Reading a Nanobody Interface on a DUF559 Domain Protein, One Change at a Time

The target is a DUF559 domain-containing protein from Caulobacter sp. NIBR1757, and the binder is a nanobody. The site poses a mixed chemical problem. A strand offers the nonpolar and aromatic residues L75, F77 and W78, while a neighboring helix sets small A92 and A96 among charged E88, D95 and R99. A binder must cover the greasy patches without leaving charges badly matched.

The structures and the binding outcomes below are all computed; none was measured. Residues are numbered sequentially along each chain.

Target sequence: MSPPEVLLWSRLKRLRAQGFHFRRQTPFRGYYLDFVCFSRRLVVEVDGGQHAEDEAARHDAVRDAVLRREGFQVLRFWAGTVMGQPSEVMDAIADALARRPALRAPP

Starting binder sequence: QVQLVETGGGLVQPGGSLRLSCTASGFPFRVFYMTWYRQAPGKQRELVAVINGDGGLTNYTDSVRGRFTISRDNTKNMVYLQMNSLKPEDTAVYYCNVKSYDSWGQGTQVTVSS

The predicted pose of the binder on its target:
């Protein structure tokens, strides 16, 4: 894992105490997800910042459409933002988790 | 709820300039990439420019590089597109987008015509 992924993973693991279980580098529907919380269908991706290239943008759009069809939200953060503003990134992740319904079978 | 509102479009002569604005609300704006797209009549929506959360990284599609500048003001939750040296082929509806929320504005029309 890259340094921003290591930092983010260390912070995401702390969310277990609040009931949010993230997995890292997880295969799903032919893609590898950087971080995923399946119970809230939230994916967190760390990006190298090359989004204006047509092929990279088109590939990300196809991947995201597949995930969204399955009910997932995908949050994308630039590596520099993760390293420079980790608390604000975590606040944004917590905000997204709070907005998403839990994916658990009713008791 | 996520809202994006584009303004600043209009009719301009070739070689002219316009500045588009996008007002964003309903999400933690300053940590997310923001993107401008455009769609000309009968064509697919195409990427124009992208800017990261702190504004330190920008990129552009080749047809606008050197003529368009994307910027943002995180204190006002706004994204801008400064368009210089406009050409008839820049005529399109321009859209602001935040991919993490799959949210789009309604667009603003830019028409470059004699």
């Amino acid at each position: 894992m890259s340094p921003p992924e290591v930092l983010l993973w260390s912070r995401l693991k702390r969310l277990r105490a609040q009931g949010f279980h993230f997995r890292r580098q997880t295969p799903f529907r032919g893609y590898y997800l950087d971080f995923v919380c399946f119970s809230r269908r939230l994916v967190v991706e760390v990006d190298g910042g090359q989004h204006a290239e047509d092929e990279a943008a088109r590939h990300d759009a196809v991947r995201d459409a597949v995930l969204r069809r399955e009910g997932f939200q995908v949050l994308r953060f630039w590596a520099g933002t993760v390293m420079g503003q980790p608390s604000e990134v975590m606040d944004a992740i917590a905000d997204a988790l709070a907005r998403r319904p839990a994916l658990r079978a009713p008791p | 709820q996520v809202q994006l509102v584009e303004t600043g479009g209009g009719l301009v002569q070739p070689g002219g300039s316009l500045r588009l604005s996008c007002t964003a609300s309903g999400f933690p704006f300053r940590v997310f990439y923001m993107t401008w797209y455009r769609q000309a009549p009968g064509k697919q929506r195409e990427l124009v420019a992208v800017i990261n959360g702190d504004g330190g990284l920008t990129n552009y599609t080749d047809s606008v590089r050197g003529r368009f500048t994307i910027s943002r003001d995180n204190t006002k939750n706004m994204v801008y597109l400064q368009m210089n040296s406009l050409k008839p082929e820049d005529t399109a509806v321009y859209y602001c987008n935040v991919k993490s929320y799959d949210s789009w504005g309604q667009g603003t029309q830019v028409t470059v015509s004699s």

In the starting model, the binder's first loop (CDR1) supplies much of the contact. V31 packs on target F77, T81 and E88, F32 covers L75, F77 and A92, and R30 forms a salt bridge with E88. The second loop (CDR2) lies near A52 and W78. In the third (CDR3), S100 hydrogen-bonds with the strand. This starting binder is the first reference, and a change is carried forward only when it is predicted to improve on the reference.

1. The first design makes the change G53H in CDR2. G53 has no steady contact with the target, so this adds a side chain where there was none. Binding to the target after G53H is predicted to be essentially unchanged, and the reference stays as it was. H53 packs on target T81 and hydrogen-bonds with it. The contacts do not explain why this brings no expected gain.

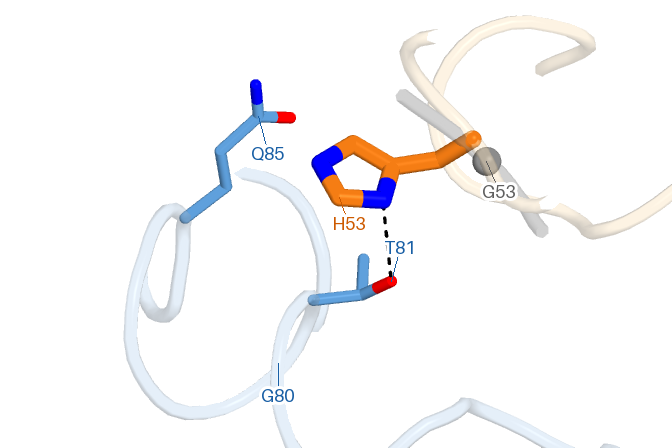
Close-up of G53H, with the old side chain gray, the new one orange, and target residues G80, T81 and Q85 blue. Only one of the repeated predictions is pictured each time, with dashes for its possible hydrogen bonds; the description keeps to bonds found in a majority of the models.

2. This design makes the change Y101T in CDR3. Y101 lies lightly against target Q73, D95 and R99. Should Y101T be made, recognition of the target is predicted to deteriorate greatly, so Y101 is kept. The model no longer places T101 reliably. Threonine keeps a hydroxyl but has no aromatic ring, and it is probably too small to cover this surface.

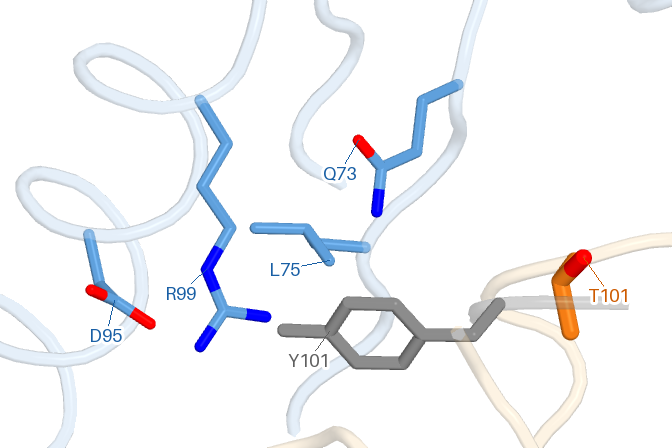
Close-up of Y101T, with target residues Q73, L75, D95 and R99.

3. Next comes V50L, at the start of CDR2, where V50 packs on target A52. For the V50L variant, the predicted binding affinity declines, and the reference keeps valine. L50 still packs on A52 and also reaches W78. More contact therefore accompanies a poorer prediction, and the contacts do not say why; the longer side chain may simply fit less well.

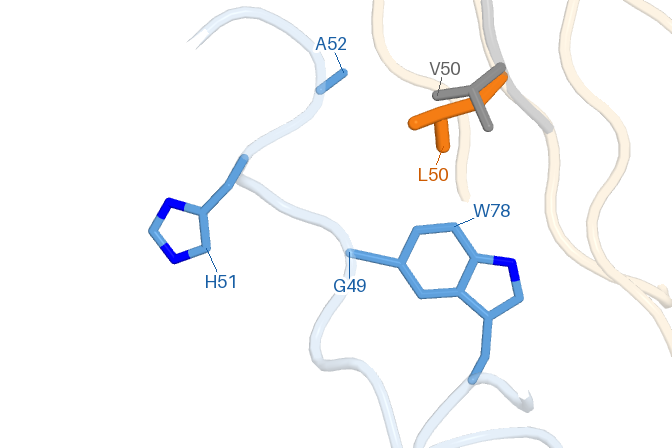
Close-up of V50L, with target residues G49, H51, A52 and W78.

4. Here the change is Y33I in CDR1. Y33 packs its ring on target W78. The Y33I variant's predicted affinity probably stays level with the reference, which is left unaltered. I33 still packs on W78, although the binder's V50 loses its contact with A52. The nonpolar contact that survives may partly make up for the lost ring and hydroxyl.

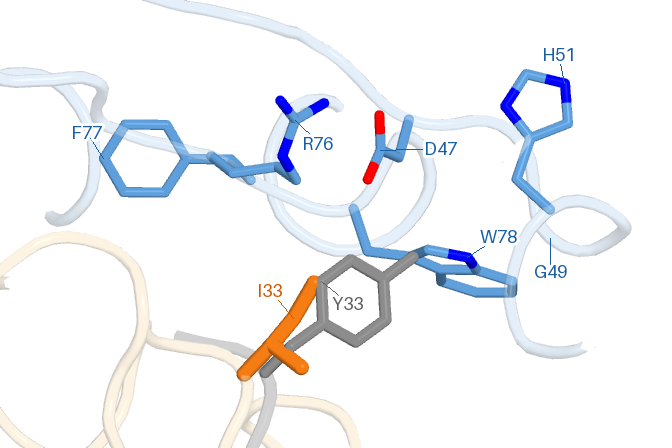
Close-up of Y33I, with target residues D47, G49, H51, R76, F77 and W78.

5. The change V31N replaces a nonpolar CDR1 residue with a polar one of similar size. V31 packs on target F77, T81 and E88. There is reason to expect that V31N makes binding to the target much weaker, and valine stays. N31 has no dependable modelled position. A likely reason is that asparagine's polar amide is a poor partner for the ring of F77.

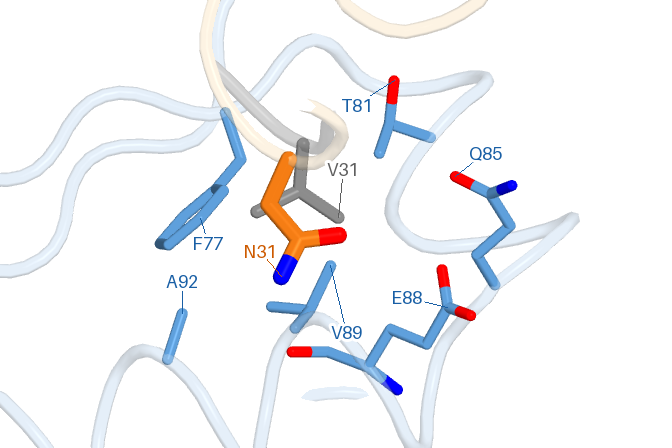
Close-up of V31N, laid onto the earlier design's pose, with target residues F77, T81, Q85, E88, V89 and A92.

6. The same position now receives a large aromatic residue, V31Y. The valine it replaces packs on F77, T81 and E88 of the target. With V31Y, this binder is predicted to grip the target far worse, so the reference again keeps V31. The tyrosine, too, lacks a trustworthy placement. It is much larger than valine, and the space beside the helix may not accommodate it.

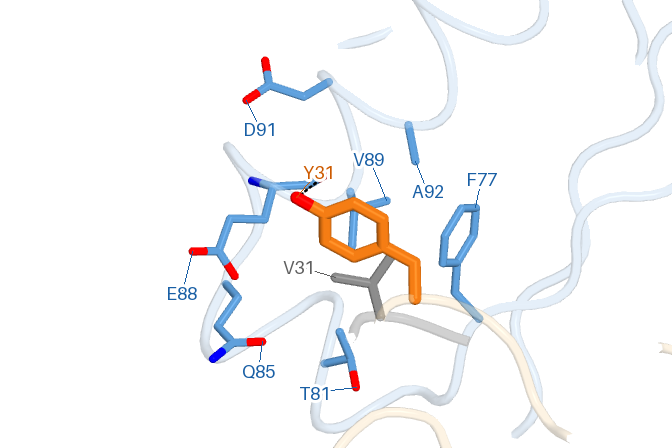
Close-up of V31Y, with target residues F77, T81, Q85, E88, V89, D91 and A92.

7. This design returns to position 33 with Y33L. In the reference, Y33 packs on target W78. Binding to the target after Y33L is predicted to be reduced, and tyrosine is retained. L33 keeps the W78 contact, while V50 loses A52, just as with Y33I. The listed contacts therefore cannot explain why leucine fares worse than isoleucine; their different branching may matter.

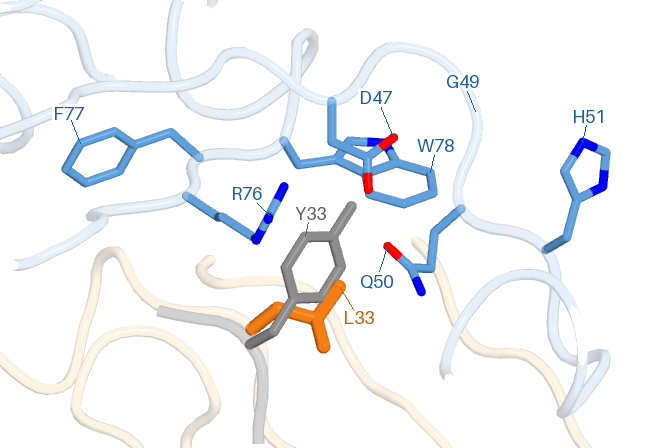
Close-up of Y33L, with target residues D47, G49, Q50, H51, R76, F77 and W78.

8. The change D54N, in CDR2, swaps a negative side chain for a neutral one of nearly the same size. The binder's D54 has no steady contact with the target. Should D54N be made, recognition of the target is predicted to improve, and N54 enters the reference. N54 lightly touches target W78, while V50 gives up A52. Removing a charge beside a large aromatic residue may be what helps.

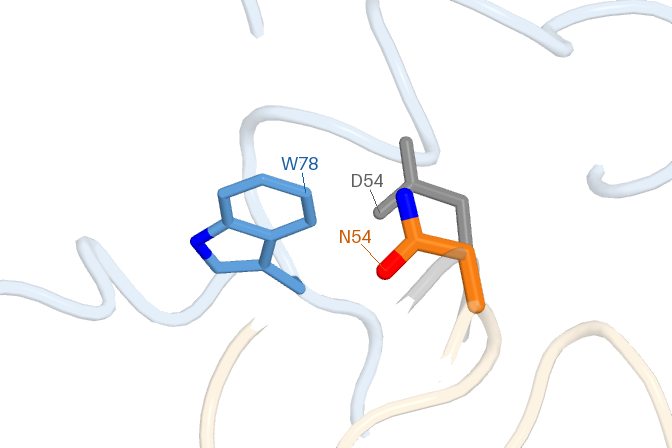
Close-up of D54N, with target residue W78.

9. With N54 in place, Y101F removes only the hydroxyl from the CDR3 tyrosine. Y101 now lightly touches target Q73 and D95. For the Y101F variant, the predicted binding affinity declines sharply, and Y101 remains. F101 keeps slight contact with Q73 but none with D95. Since the ring is still there, the missing polar group is the likelier cause.

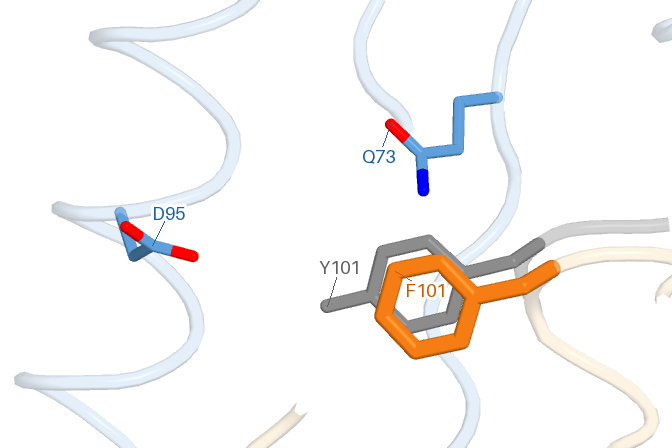
Close-up of Y101F, with target residues Q73 and D95.

10. The change at the same position is now Y101W, which brings a larger aromatic ring system. The tyrosine it replaces has only light contact with target Q73 and D95. The Y101W variant's predicted affinity probably rises above the reference, so W101 joins N54 in the new reference. W101 packs on A96 and R99, and the binder's N52 gains packing on W78. Tryptophan's broad surface, which also carries a polar N–H, probably suits this mixed patch.

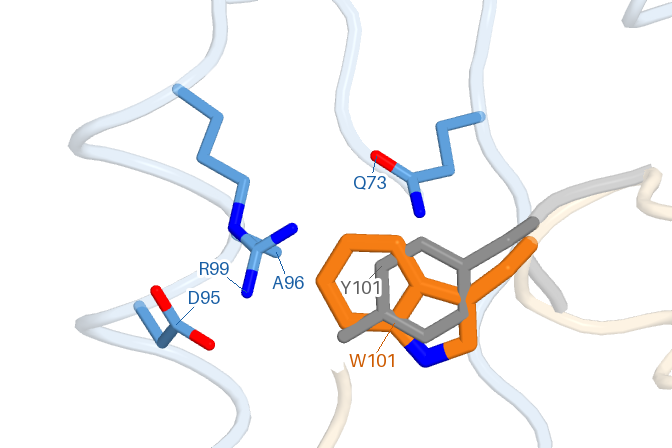
Close-up of Y101W, with target residues Q73, D95, A96 and R99.

11. V31G removes the CDR1 side chain that packs on target F77, T81 and E88. There is reason to expect that V31G makes binding to the target much weaker, and V31 stays in the reference. No reliable position emerges for G31. Glycine has no side chain with which to fill the space or cover F77, which probably accounts for much of the loss.

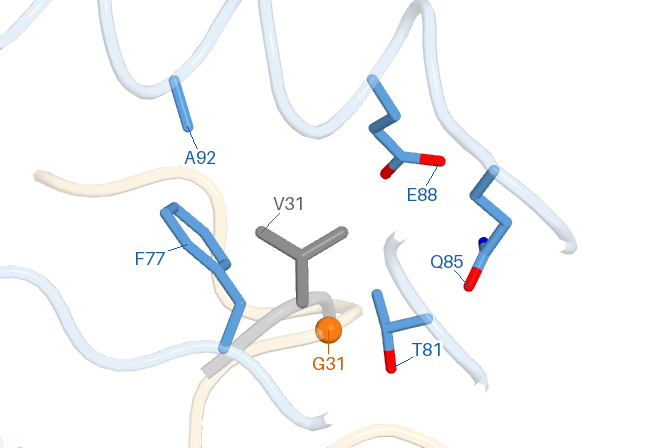
Close-up of V31G, laid onto the earlier design's pose, with target residues F77, T81, Q85, E88 and A92.

12. At the beginning of CDR1, the change is G26P. G26 uses its backbone to hydrogen-bond with target R99. With G26P, this binder is predicted to grip the target far worse, and glycine is kept. P26 cannot be placed with confidence. Proline's ring restricts the backbone, so the loop may no longer adopt the shape that glycine allows.

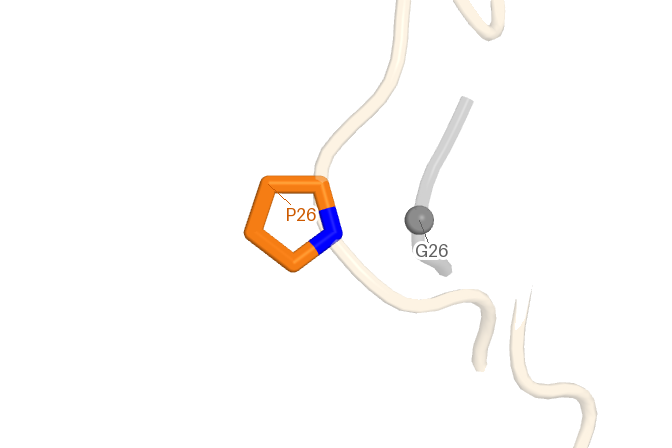
Close-up of G26P, with no target residue close enough to be drawn.

13. G26L tests a flexible but bulky side chain at the same site, where the glycine backbone hydrogen-bonds with target R99. Binding to the target after G26L is predicted to be greatly reduced, and the reference is unchanged. L26 has no steady target contact. P28 and R30 gain packing on the helix side, but F32 loses L75, N59 loses E53, and S100 loses its backbone bond to Q73. Leucine's added bulk probably disturbs the loop.

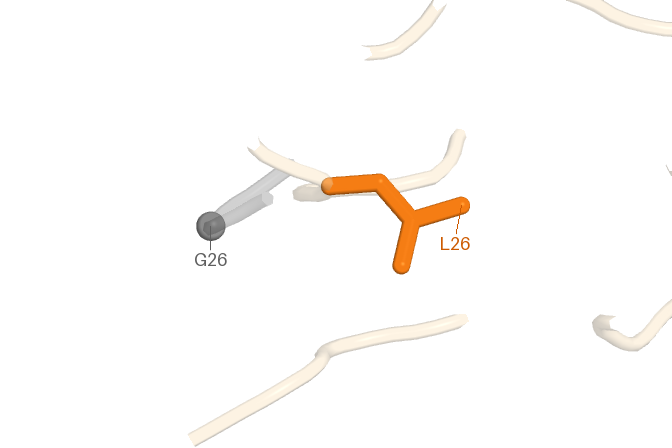
Close-up of G26L, with the old binder laid onto the new pose and no target residue close enough to be drawn.

14. The change N59D, just after the tip of CDR2, adds a negative charge. N59 packs on target E53 in the reference. Should N59D be made, recognition of the target is predicted to deteriorate greatly, so asparagine stays. D59 packs on H51 and A52 and hydrogen-bonds with the A52 backbone, but Y33 loses its hydrogen bond to D47. With target acids E53 and D54 nearby, repulsion is a plausible cause.

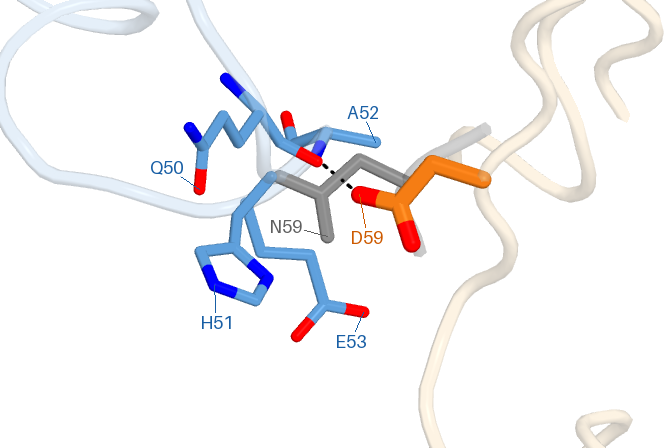
Close-up of N59D, with target residues Q50, H51, A52 and E53.

15. In CDR3, S100D replaces a small neutral residue with an acid. S100 packs on target L75, its backbone hydrogen-bonds with Q73, and its side chain bonds to the R76 backbone. For the S100D variant, the predicted binding affinity declines sharply, and S100 is retained. D100 lies against D64, a residue of like charge, and W101 loses both A96 and R99. Charge repulsion probably contributes to this rearrangement.

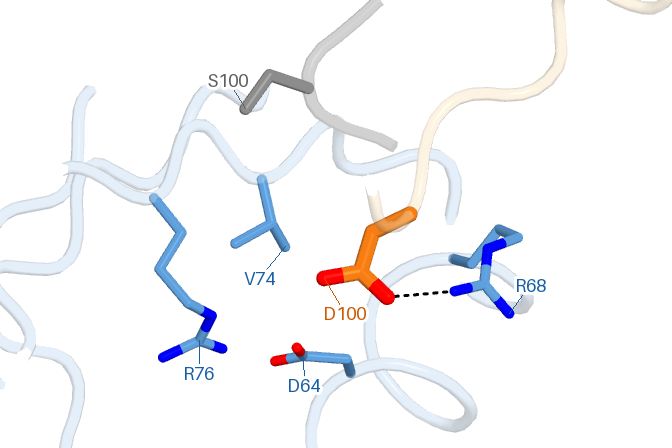
Close-up of S100D, with the old binder laid onto the new pose and target residues D64, R68, V74 and R76.

16. G53S puts a small polar side chain in CDR2, where G53 has no steady target contact. The G53S variant's predicted affinity probably rises above the reference, so S53 joins N54 and W101. S53 hydrogen-bonds with target T81, and N54 now packs on W78, though N59 loses E53. The bond to T81 may help, but H53 formed one without an expected gain. That earlier design still carried D54 and Y101, so the two results are not directly comparable.

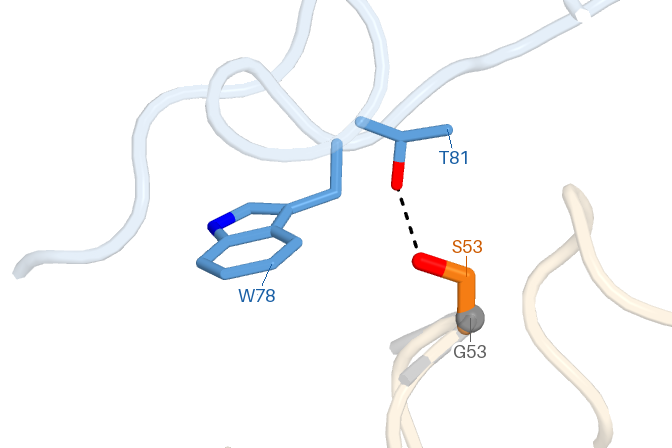
Close-up of G53S, with target residues W78 and T81.

17. The change F27L, in CDR1, replaces an aromatic residue with a smaller nonpolar one. F27 only lightly touches target R99. There is reason to expect that F27L makes binding to the target much weaker, and phenylalanine stays. L27 has no steady target contact, though W101 gains packing on Q73. An aromatic ring can sit favorably beside a positive charge, but so slight a contact hardly explains so large a loss.

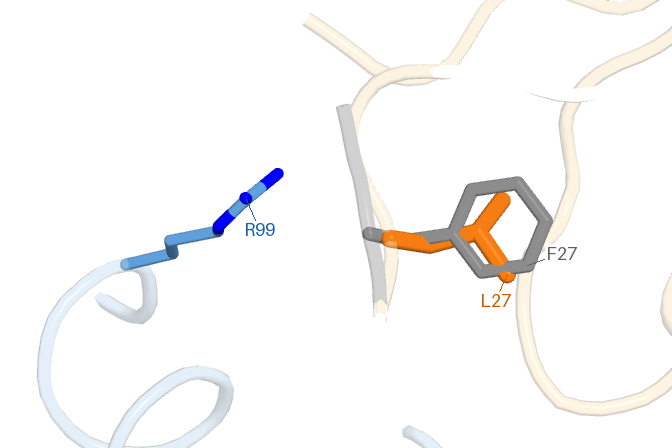
Close-up of F27L, with target residue R99.

The best design overall is therefore the reference carrying D54N, Y101W and G53S. It is predicted to bind far better than the starting binder.

Final binder sequence: QVQLVETGGGLVQPGGSLRLSCTASGFPFRVFYMTWYRQAPGKQRELVAVINSNGGLTNYTDSVRGRFTISRDNTKNMVYLQMNSLKPEDTAVYYCNVKSWDSWGQGTQVTVSS

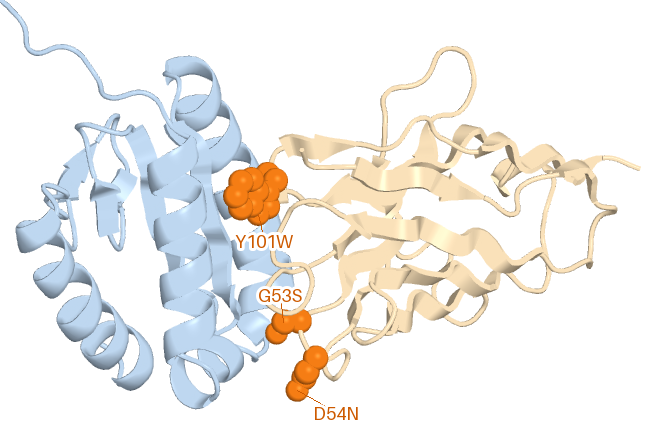
The whole final complex, with the target pale blue, the binder pale orange, and the side chains that differ from the start shown as orange spheres.

What this target wants from a binder, as far as the predictions show, is a close nonpolar fit with polar groups in chosen places. At position 31 they favor valine: asparagine, tyrosine and glycine all fare far worse, which points to a side chain that is both nonpolar and moderate in size. Beside it, F32 covers L75, F77 and A92, and R30 pairs its positive charge with E88. Those two roles look sensible, but neither residue was varied. G26 is best left as glycine, since both proline and leucine are strongly disfavored. F27 also appears worth keeping, for reasons the contacts leave unclear.

Position 101 favors a large aromatic side chain that carries a polar group. Tryptophan is preferred to tyrosine, while phenylalanine and threonine each lack part of that combination. S100 should stay small and neutral, for it fits against L75 and bonds with the strand.

Around W78, the predictions favor neutral N54 over aspartate. Position 33 is more tolerant: isoleucine holds level with tyrosine, but leucine does not. At position 50, valine is preferred to the longer leucine. Serine at position 53 is favored beside T81, although its hydrogen bond may not be the whole reason.

The clearest thing to avoid is a new negative charge at position 59 or 100, where target acids lie close by. Extra contacts are also a poor guide on their own, because several changes gained them without any predicted benefit.